Q: The target is a NUDIX domain-containing protein from Myroides pelagicus: MVCVIHLTVIQQNWLNLHTAGLVVVDSGRLLLAYSNNKKAWYLPGGKIDSLENSREALIREIEEELSLIIAPDELTYLCPITAPAYGEKLNIMMRQDCYTYPLKGQVVQANNEIGAVKYFSYQEYLQEPILVPGVLMVYEQLTDRAML

The starting design is a 93-residue minibinder: SRRAERELEMQILRRMIMRLHILLSMIQEQLMQIQQEKMEAAAAYGGGKMSEEEYEEQMEILDFMEEELEAEYEELEEELEEAERMLRRAEQQ

Modelled complex:
């Protein structure tokens, strides 16, 4: 990526941050969660702890964030997403394992630092004031796979 | 065929537009980080933890970085607008 090479020269150290993310698509729209702290819409999920795999981490994070209990066999691996996050003291390379989940009409509830949940088409998401690179990459992956 | 060629052109343009949004979002993140660093420097200076000379040097560096990123953002926005115009033209055929 030309942009990644052009922009990463500013800082020399990179750390990997391993995360897991939940992909729920309904009628061509992707489920996103609003972070009150970051004031932007993100894929639901979070960091993988040292004693977890990405599937286990996702199940734990989704219960915490959305009050949704997911059985391990309800998650299907979709794709990895790699996105840089530029920081003051070091750059972070986020490596996110994305899993699909077939939501069965369940109502999800935003908890903790999550202020809301909402489904967005790609064009609806583009209207938000802050666009998260990892989310845009998920839209790209879903489009390539004809899943939107 | 001409229909198949037009559909391929539209697919290429849609992919290009998605990539440009990704690139623009990365630059936006860097610009937001610079604003955070400016706020932290101002707080350190106002709290007596940074000399006026240190503050001015840091702000000069941050301003330079911001100007470079803003210039790149504008260039990519122009590319995005052009790609969007080309897509609209292809869709009308």
């Amino acid at each position: 990526m030309v942009c990644v090479i052009h922009l990463t020269v500013i800082q020399q150290n990179w750390l990997n941050l391993h995360t897991a993310g939940l992909v729920v698509v309904d009628s061509g729209r992707l489920l996103l969660a609003y972070s009150n702290n970051k004031k932007a819409w993100y894929l639901p999920g979070g960091k993988i702890d040292s004693l977890e795999n990405s599937r286990e981490a996702l199940i734990r994070e989704i219960e915490e964030e959305l009050s949704l209990i997911i059985a391990p066999d309800e998650l299907t691996y979709l794709c990895p997403i790699t996105a840089p996050a530029y920081g003051e003291k070091l750059n972070i390379m986020m490596r996110q394992d994305c899993y699909t989940y077939p939501l069965k009409g369940q109502v999800v509830q935003a908890n903790n630092e999550i202020g809301a949940v909402k489904y967005f088409s790609y064009q609806e998401y583009l209207q938000e004031p802050i666009l998260v690179p990892g989310v845009l990459m998920v839209y790209e992956q879903l489009t390539d796979r004809a899943m939107l | 065929s001409r229909r198949a060629e037009r559909e391929l052109e539209m697919q290429i343009l849609r992919r290009m537009i998605m990539r440009l949004h990704i690139l623009l979002s990365m630059i936006q993140e860097q610009l937001m980080q610079i604003q955070q660093e400016k706020m932290e420097a101002a707080a350190a200076y106002g709290g007596g933890k940074m000399s006026e000379e240190e503050y001015e040097e840091q702000m000069e560096i941050l301003d330079f970085m911001e100007e470079e990123l803003e210039a790149e953002y504008e260039e990519l926005e122009e590319e995005l607008e052009e790609a969007e115009r080309m897509l609209r033209r292809a869709e009308q055929q």

Where do they meet?

A: All structures and outcomes here are computed predictions, not measurements. The binder's first helix lies across a largely hydrophobic target surface that includes Tyr122, Leu126, Pro133, Leu136 and Met137. At one end are the target's acidic Glu140 and Asp144, and at the other its Pro84 and the following loop.

Q: What does changing the binder's Ser25 to Ala do?

A: It is predicted to be harmless, but brings no gain and is not kept. Either side chain rests against target Leu131 and Pro133, so the hydroxyl seems dispensable.

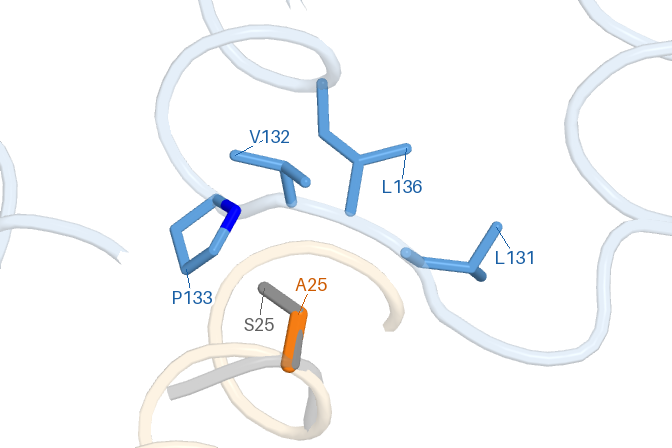
Ser25 to Ala, with the old side chain gray, the new one orange, and target residues including Leu131 and Pro133 blue. Dashes in these pictures mark polar contacts in a single prediction; a bond that most other predictions lack is treated as absent in the text.

Q: And Arg19 to Tyr?

A: This is predicted to be very damaging. Arginine forms a salt bridge with target Glu140, which a neutral ring cannot replace, and the variant has no reliable placement on the target.

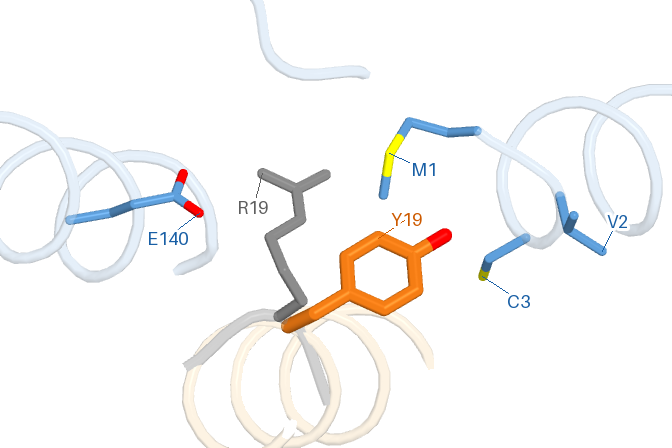
Arg19 to Tyr, overlaid on the earlier pose, near target Met1 and Glu140.

Q: What about Arg19 to Lys, Ser25 to Ala and Met32 to Glu?

A: Together they are computed to be neutral, so the starting design stays. The binder shifts, but lysine preserves the bridge to target Glu140. Alanine keeps target Pro133 while losing Leu131, and glutamate grazes target Tyr86.

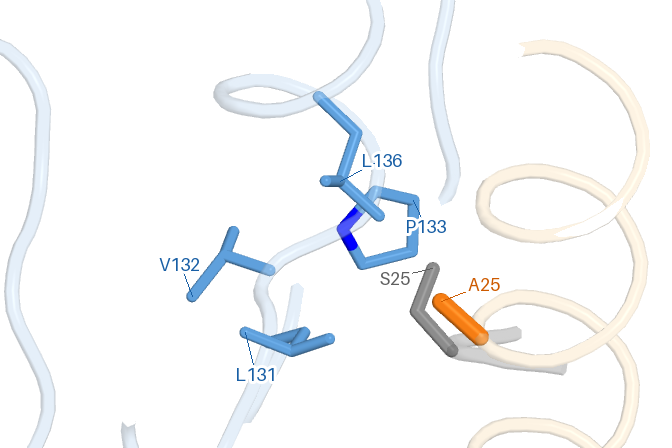
Ser25 to Ala beside target Leu131 and Pro133.

Q: Arg19 to Lys with His21 to Phe and Gln28 to Pro?

A: That combination is predicted to be severely harmful. The original contacts of these positions, target Glu140 and Leu126, give way to an uncertain pose. Proline may disrupt the first helix, though its effect is not isolated.

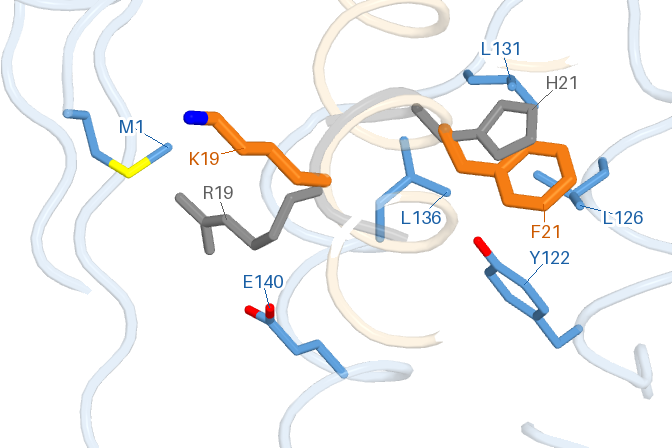
His21 to Phe and Arg19 to Lys, overlaid on the earlier pose, near target Leu126 and Glu140.

Q: How does Ile22 to Trp fare?

A: It is computed to be highly unfavorable. Isoleucine nestles among target Leu136, Met137 and Glu140. With tryptophan no dependable arrangement emerges, suggesting too little room for its rings.

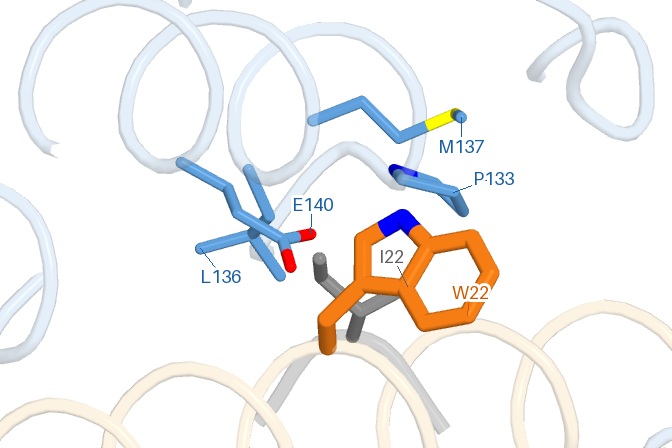
Ile22 to Trp among target Leu136, Met137 and Glu140.

Q: Suppose we combine Arg15 to Glu, Ser25 to Ala and Glu37 to Leu?

A: The variant is predicted to be harmful. Binder position 15 loses its salt bridges to target Glu140 and Asp144, plausibly the main cost, since an acid now lies near acids. Alanine retains serine's contacts, while position 37 trades target Glu88 for a glancing touch on Leu90.

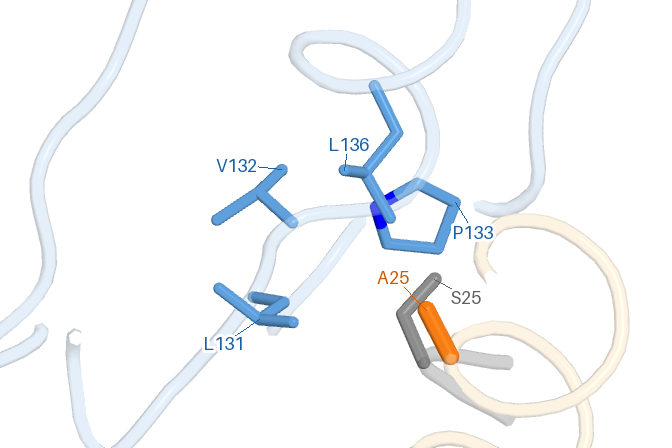
Ser25 to Ala near target Leu131, Pro133 and Leu136.

Q: What happens with Met18 to Asn?

A: This substitution is predicted to be very harmful. Methionine lies against target Tyr122, Tyr139, Glu140 and Thr143. The shorter asparagine hydrogen-bonds to target Tyr122 and the Leu136 backbone, apparently a poor exchange for that broad packing.

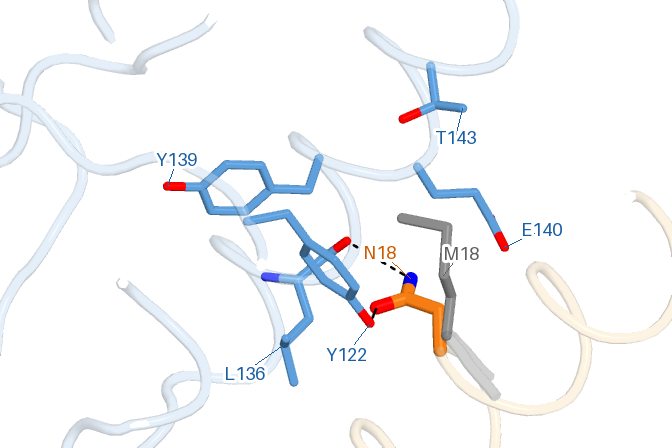
Met18 to Asn among target Tyr122, Leu136 and Tyr139.

Q: And Arg15 to Lys, Ser25 to Glu and Glu29 to Gln?

A: They are computed to be strongly unfavorable, leaving no trustworthy pose. A larger, charged residue may fit badly where serine meets target Leu131 and Pro133, but the other substitutions could contribute.

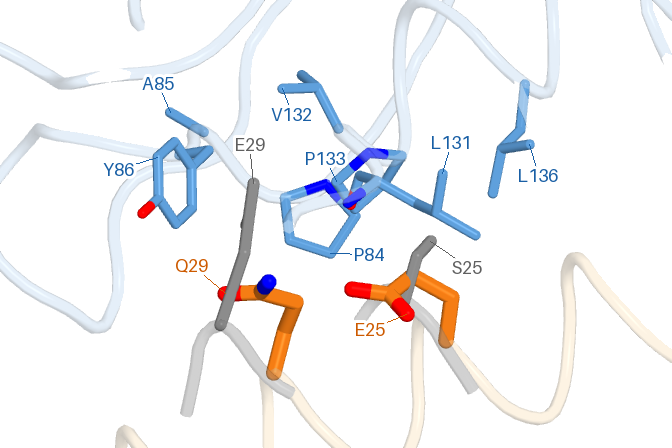
Glu29 to Gln and Ser25 to Glu near target Tyr86, Leu131 and Pro133.

Q: What of Met18 to Leu, Met65 to Leu and Glu72 to Asp?

A: This set is predicted to be highly damaging. The binder shifts, and its residue 18 gains target Leu136 but loses Tyr139 and Thr143. On the second helix, residue 65 releases target Ile10 and the new aspartate hydrogen-bonds to target His6. Methionine's reach may matter, though the causes cannot be separated.

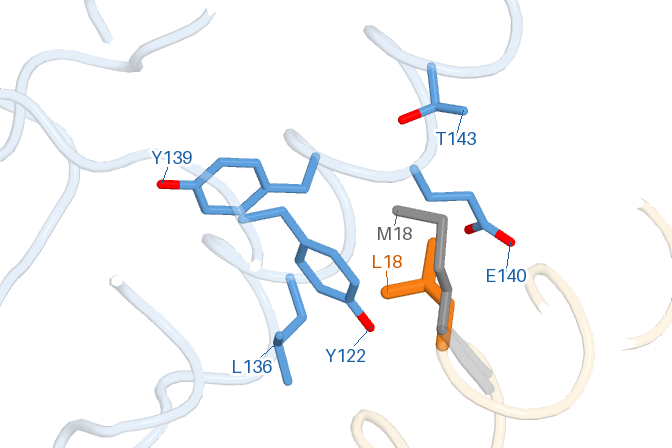
Met18 to Leu among target Tyr122, Leu136, Tyr139 and Thr143.

Q: How about His21 to Gly?

A: It is computed to be very unfavorable, and the binder's placement becomes uncertain. Glycine removes the ring that leans on target Leu126 and may also loosen the helix.

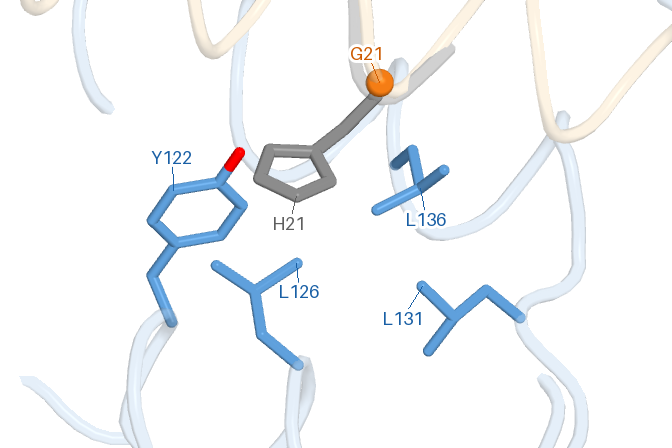
His21 to Gly near target Tyr122 and Leu126.

Q: Gln28 to Phe?

A: That is predicted to be tolerated, without improving on the start. Glutamine has no stable partner and phenylalanine only brushes target Ile130, so the position appears peripheral.

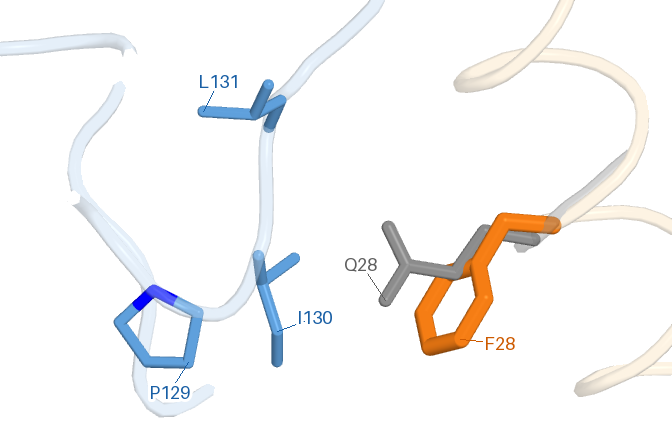
Gln28 to Phe beside target Pro129, Ile130 and Leu131.

Q: What does Met26 to Gln do?

A: It is predicted to be damaging. Methionine spans target Pro84 and Pro133, whereas glutamine retains only Pro133. A polar amide probably suits these nonpolar rings less well.

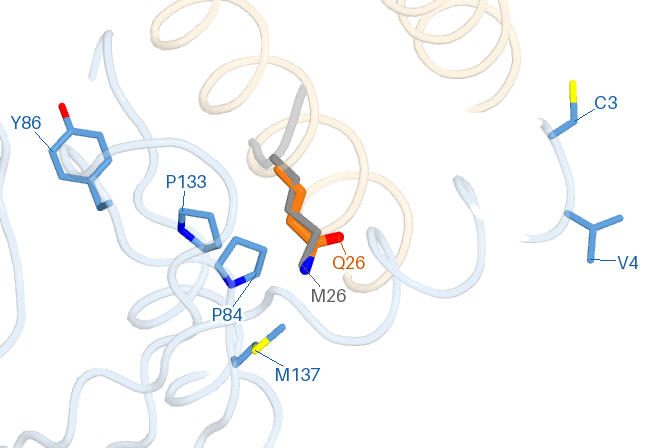
Met26 to Gln near target Pro84 and Pro133.

Q: And Glu29 to Thr, Gln33 to Met and Gln92 to Ala?

A: Together they are predicted to be helpful, and this variant becomes the best design so far. As the binder shifts, its residue 29 moves from target Pro133 to Pro84 and Tyr86, and residue 33 from target Gly87 and Glu88 to Ala85 and Leu90. Residue 92 has no lasting contact either way. Less polar side chains may suit this loop, but no single substitution can take the credit.

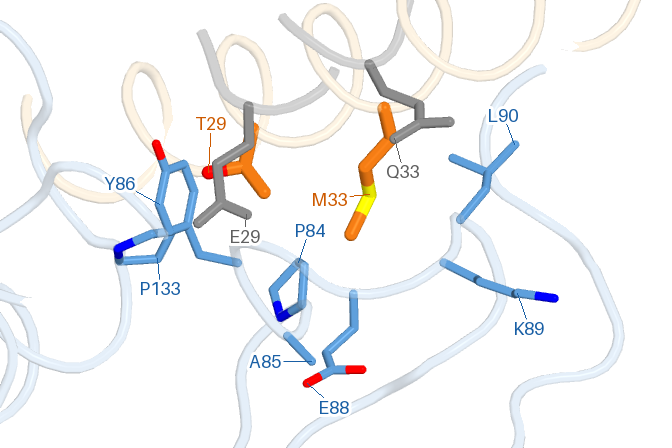
Gln33 to Met and Glu29 to Thr near target Pro84, Ala85, Tyr86 and Leu90.

Q: On that design, what about Gln30 to Ile?

A: This is computed to be favorable and is carried forward too. Glutamine, which by now touches target Ile10, gives way to isoleucine against target Trp14 and Pro84. A branched hydrocarbon likely complements those rings. Binder Thr29 also picks up target Pro133.

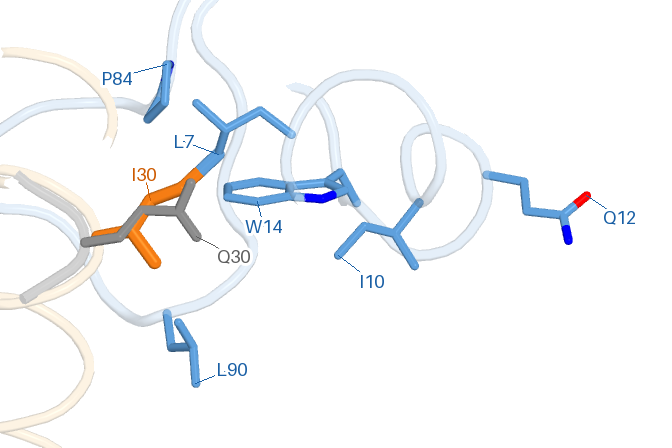
Gln30 to Ile near target Ile10, Trp14 and Pro84.

Q: How do Arg19 to Ile, Ser25 to Pro and Glu72 to Gln fare?

A: Against the new best design so far, they are predicted to be severely damaging. No convincing pose remains. Isoleucine cannot form the salt bridge to target Glu140, and proline may distort the helix beside target Pro133; either could be responsible.

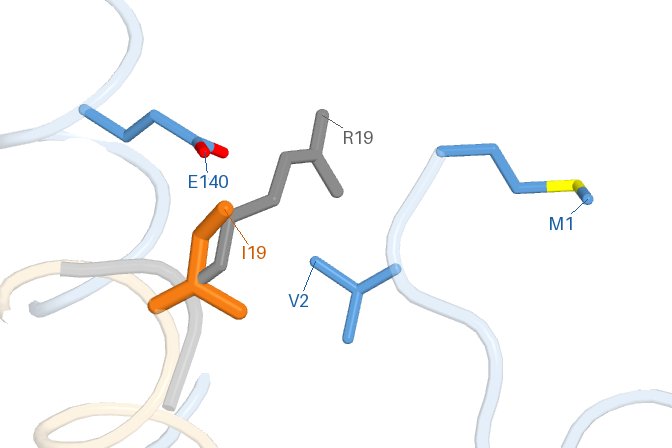
Arg19 to Ile, overlaid on the earlier pose, near target Met1 and Glu140.

Q: What about Ser25 to Ala, Met26 to Trp and Lys38 to Gln?

A: The trio is predicted to be harmless but no better, and is not adopted. Tryptophan keeps methionine's target partners, Pro84, Pro133 and Met137, and adds Ala83 and Met93. Losses may offset this: position 25 leaves target Leu131, and binder Glu37 and Met65 leave target Leu90. Position 38 remains without a steady partner.

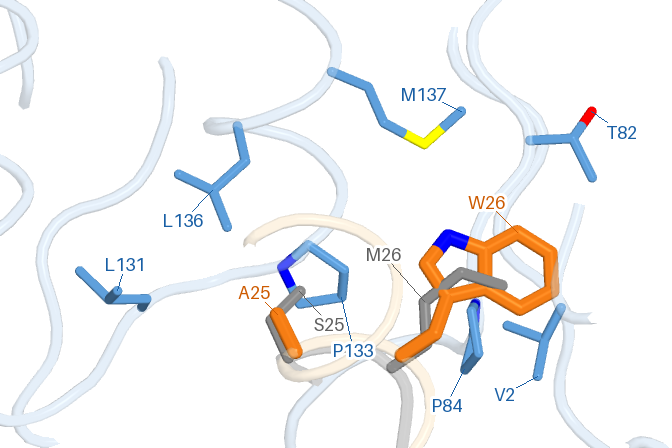
Met26 to Trp and Ser25 to Ala near target Pro84, Pro133 and Met137.

Q: And Arg15 to Ile, Met33 to Phe and Glu72 to Asp?

A: These are computed to be unfavorable. Position 15 loses its salt bridge to target Asp144. Phenylalanine reaches target Trp14 but gives up Pro84, Ala85 and Glu88, while position 72 stays marginal. Both the lost charge and the altered loop packing may count.

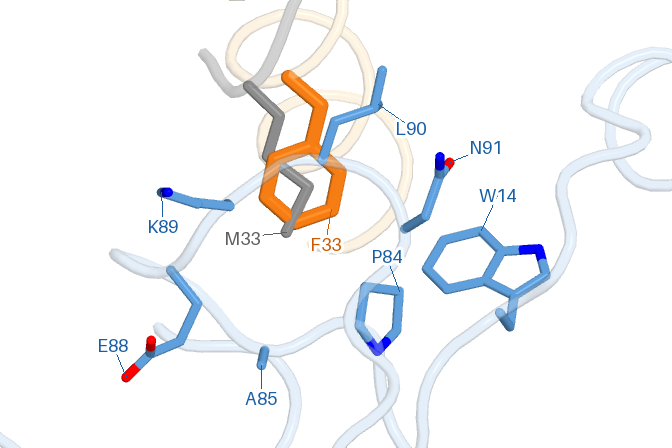
Met33 to Phe among target Trp14, Pro84, Lys89 and Leu90.

Q: What does Ser25 to Ala do alone in this background?

A: It is again predicted to be tolerated, with no advantage, so serine stays. Contacts with target Leu131 and Pro133 persist, although binder Glu37 loses target Leu90.

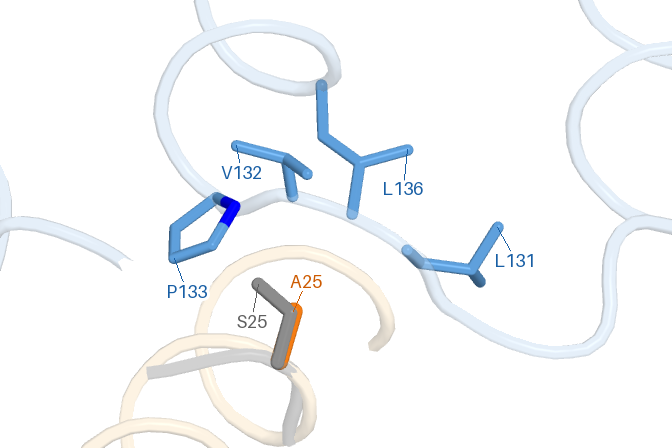
Ser25 to Ala beside target Leu131, Val132 and Pro133.

Q: Which design is best overall?

A: The predictions favor the one carrying Glu29 to Thr, Gln30 to Ile, Gln33 to Met and Gln92 to Ala, whose interface is modelled with confidence: SRRAERELEMQILRRMIMRLHILLSMIQTILMMIQQEKMEAAAAYGGGKMSEEEYEEQMEILDFMEEELEAEYEELEEELEEAERMLRRAEAQ

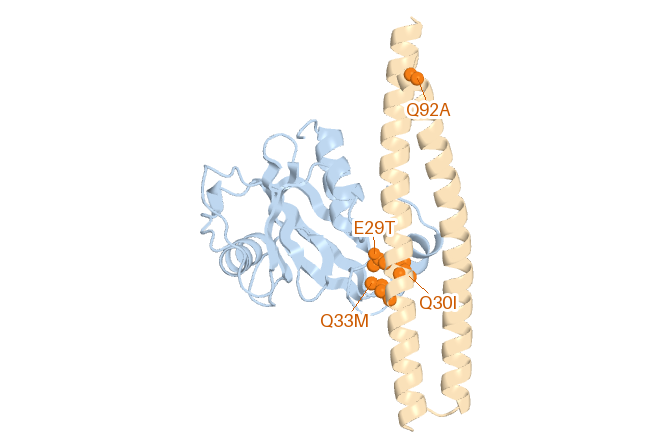
The final complex, with the target pale blue, the binder pale orange and side chains that differ from the start as orange spheres.

Q: So what does this target want from a binder?

A: The predictions favor a helix with positive charge at one end of a long hydrophobic face. Binder Arg15 and Arg19 pair with target Asp144 and Glu140, and lysine at 19 is tolerated in one combination. Binder Met18, His21 and Ile22 cover the target's helical patch. Position 25 does best small, as serine or alanine, and position 26 large and nonpolar. Toward the target's Trp14, Pro84 and Leu90, the predictions favor binder Ile30, with Thr29 and Met33 supported only as part of a group.

They argue against removing the positive charges, putting polar amides at 18 or 26, enlarging 22 to tryptophan or reducing 21 to glycine. Proline in the contacting helix also looks best avoided, though that evidence comes only from combined substitutions.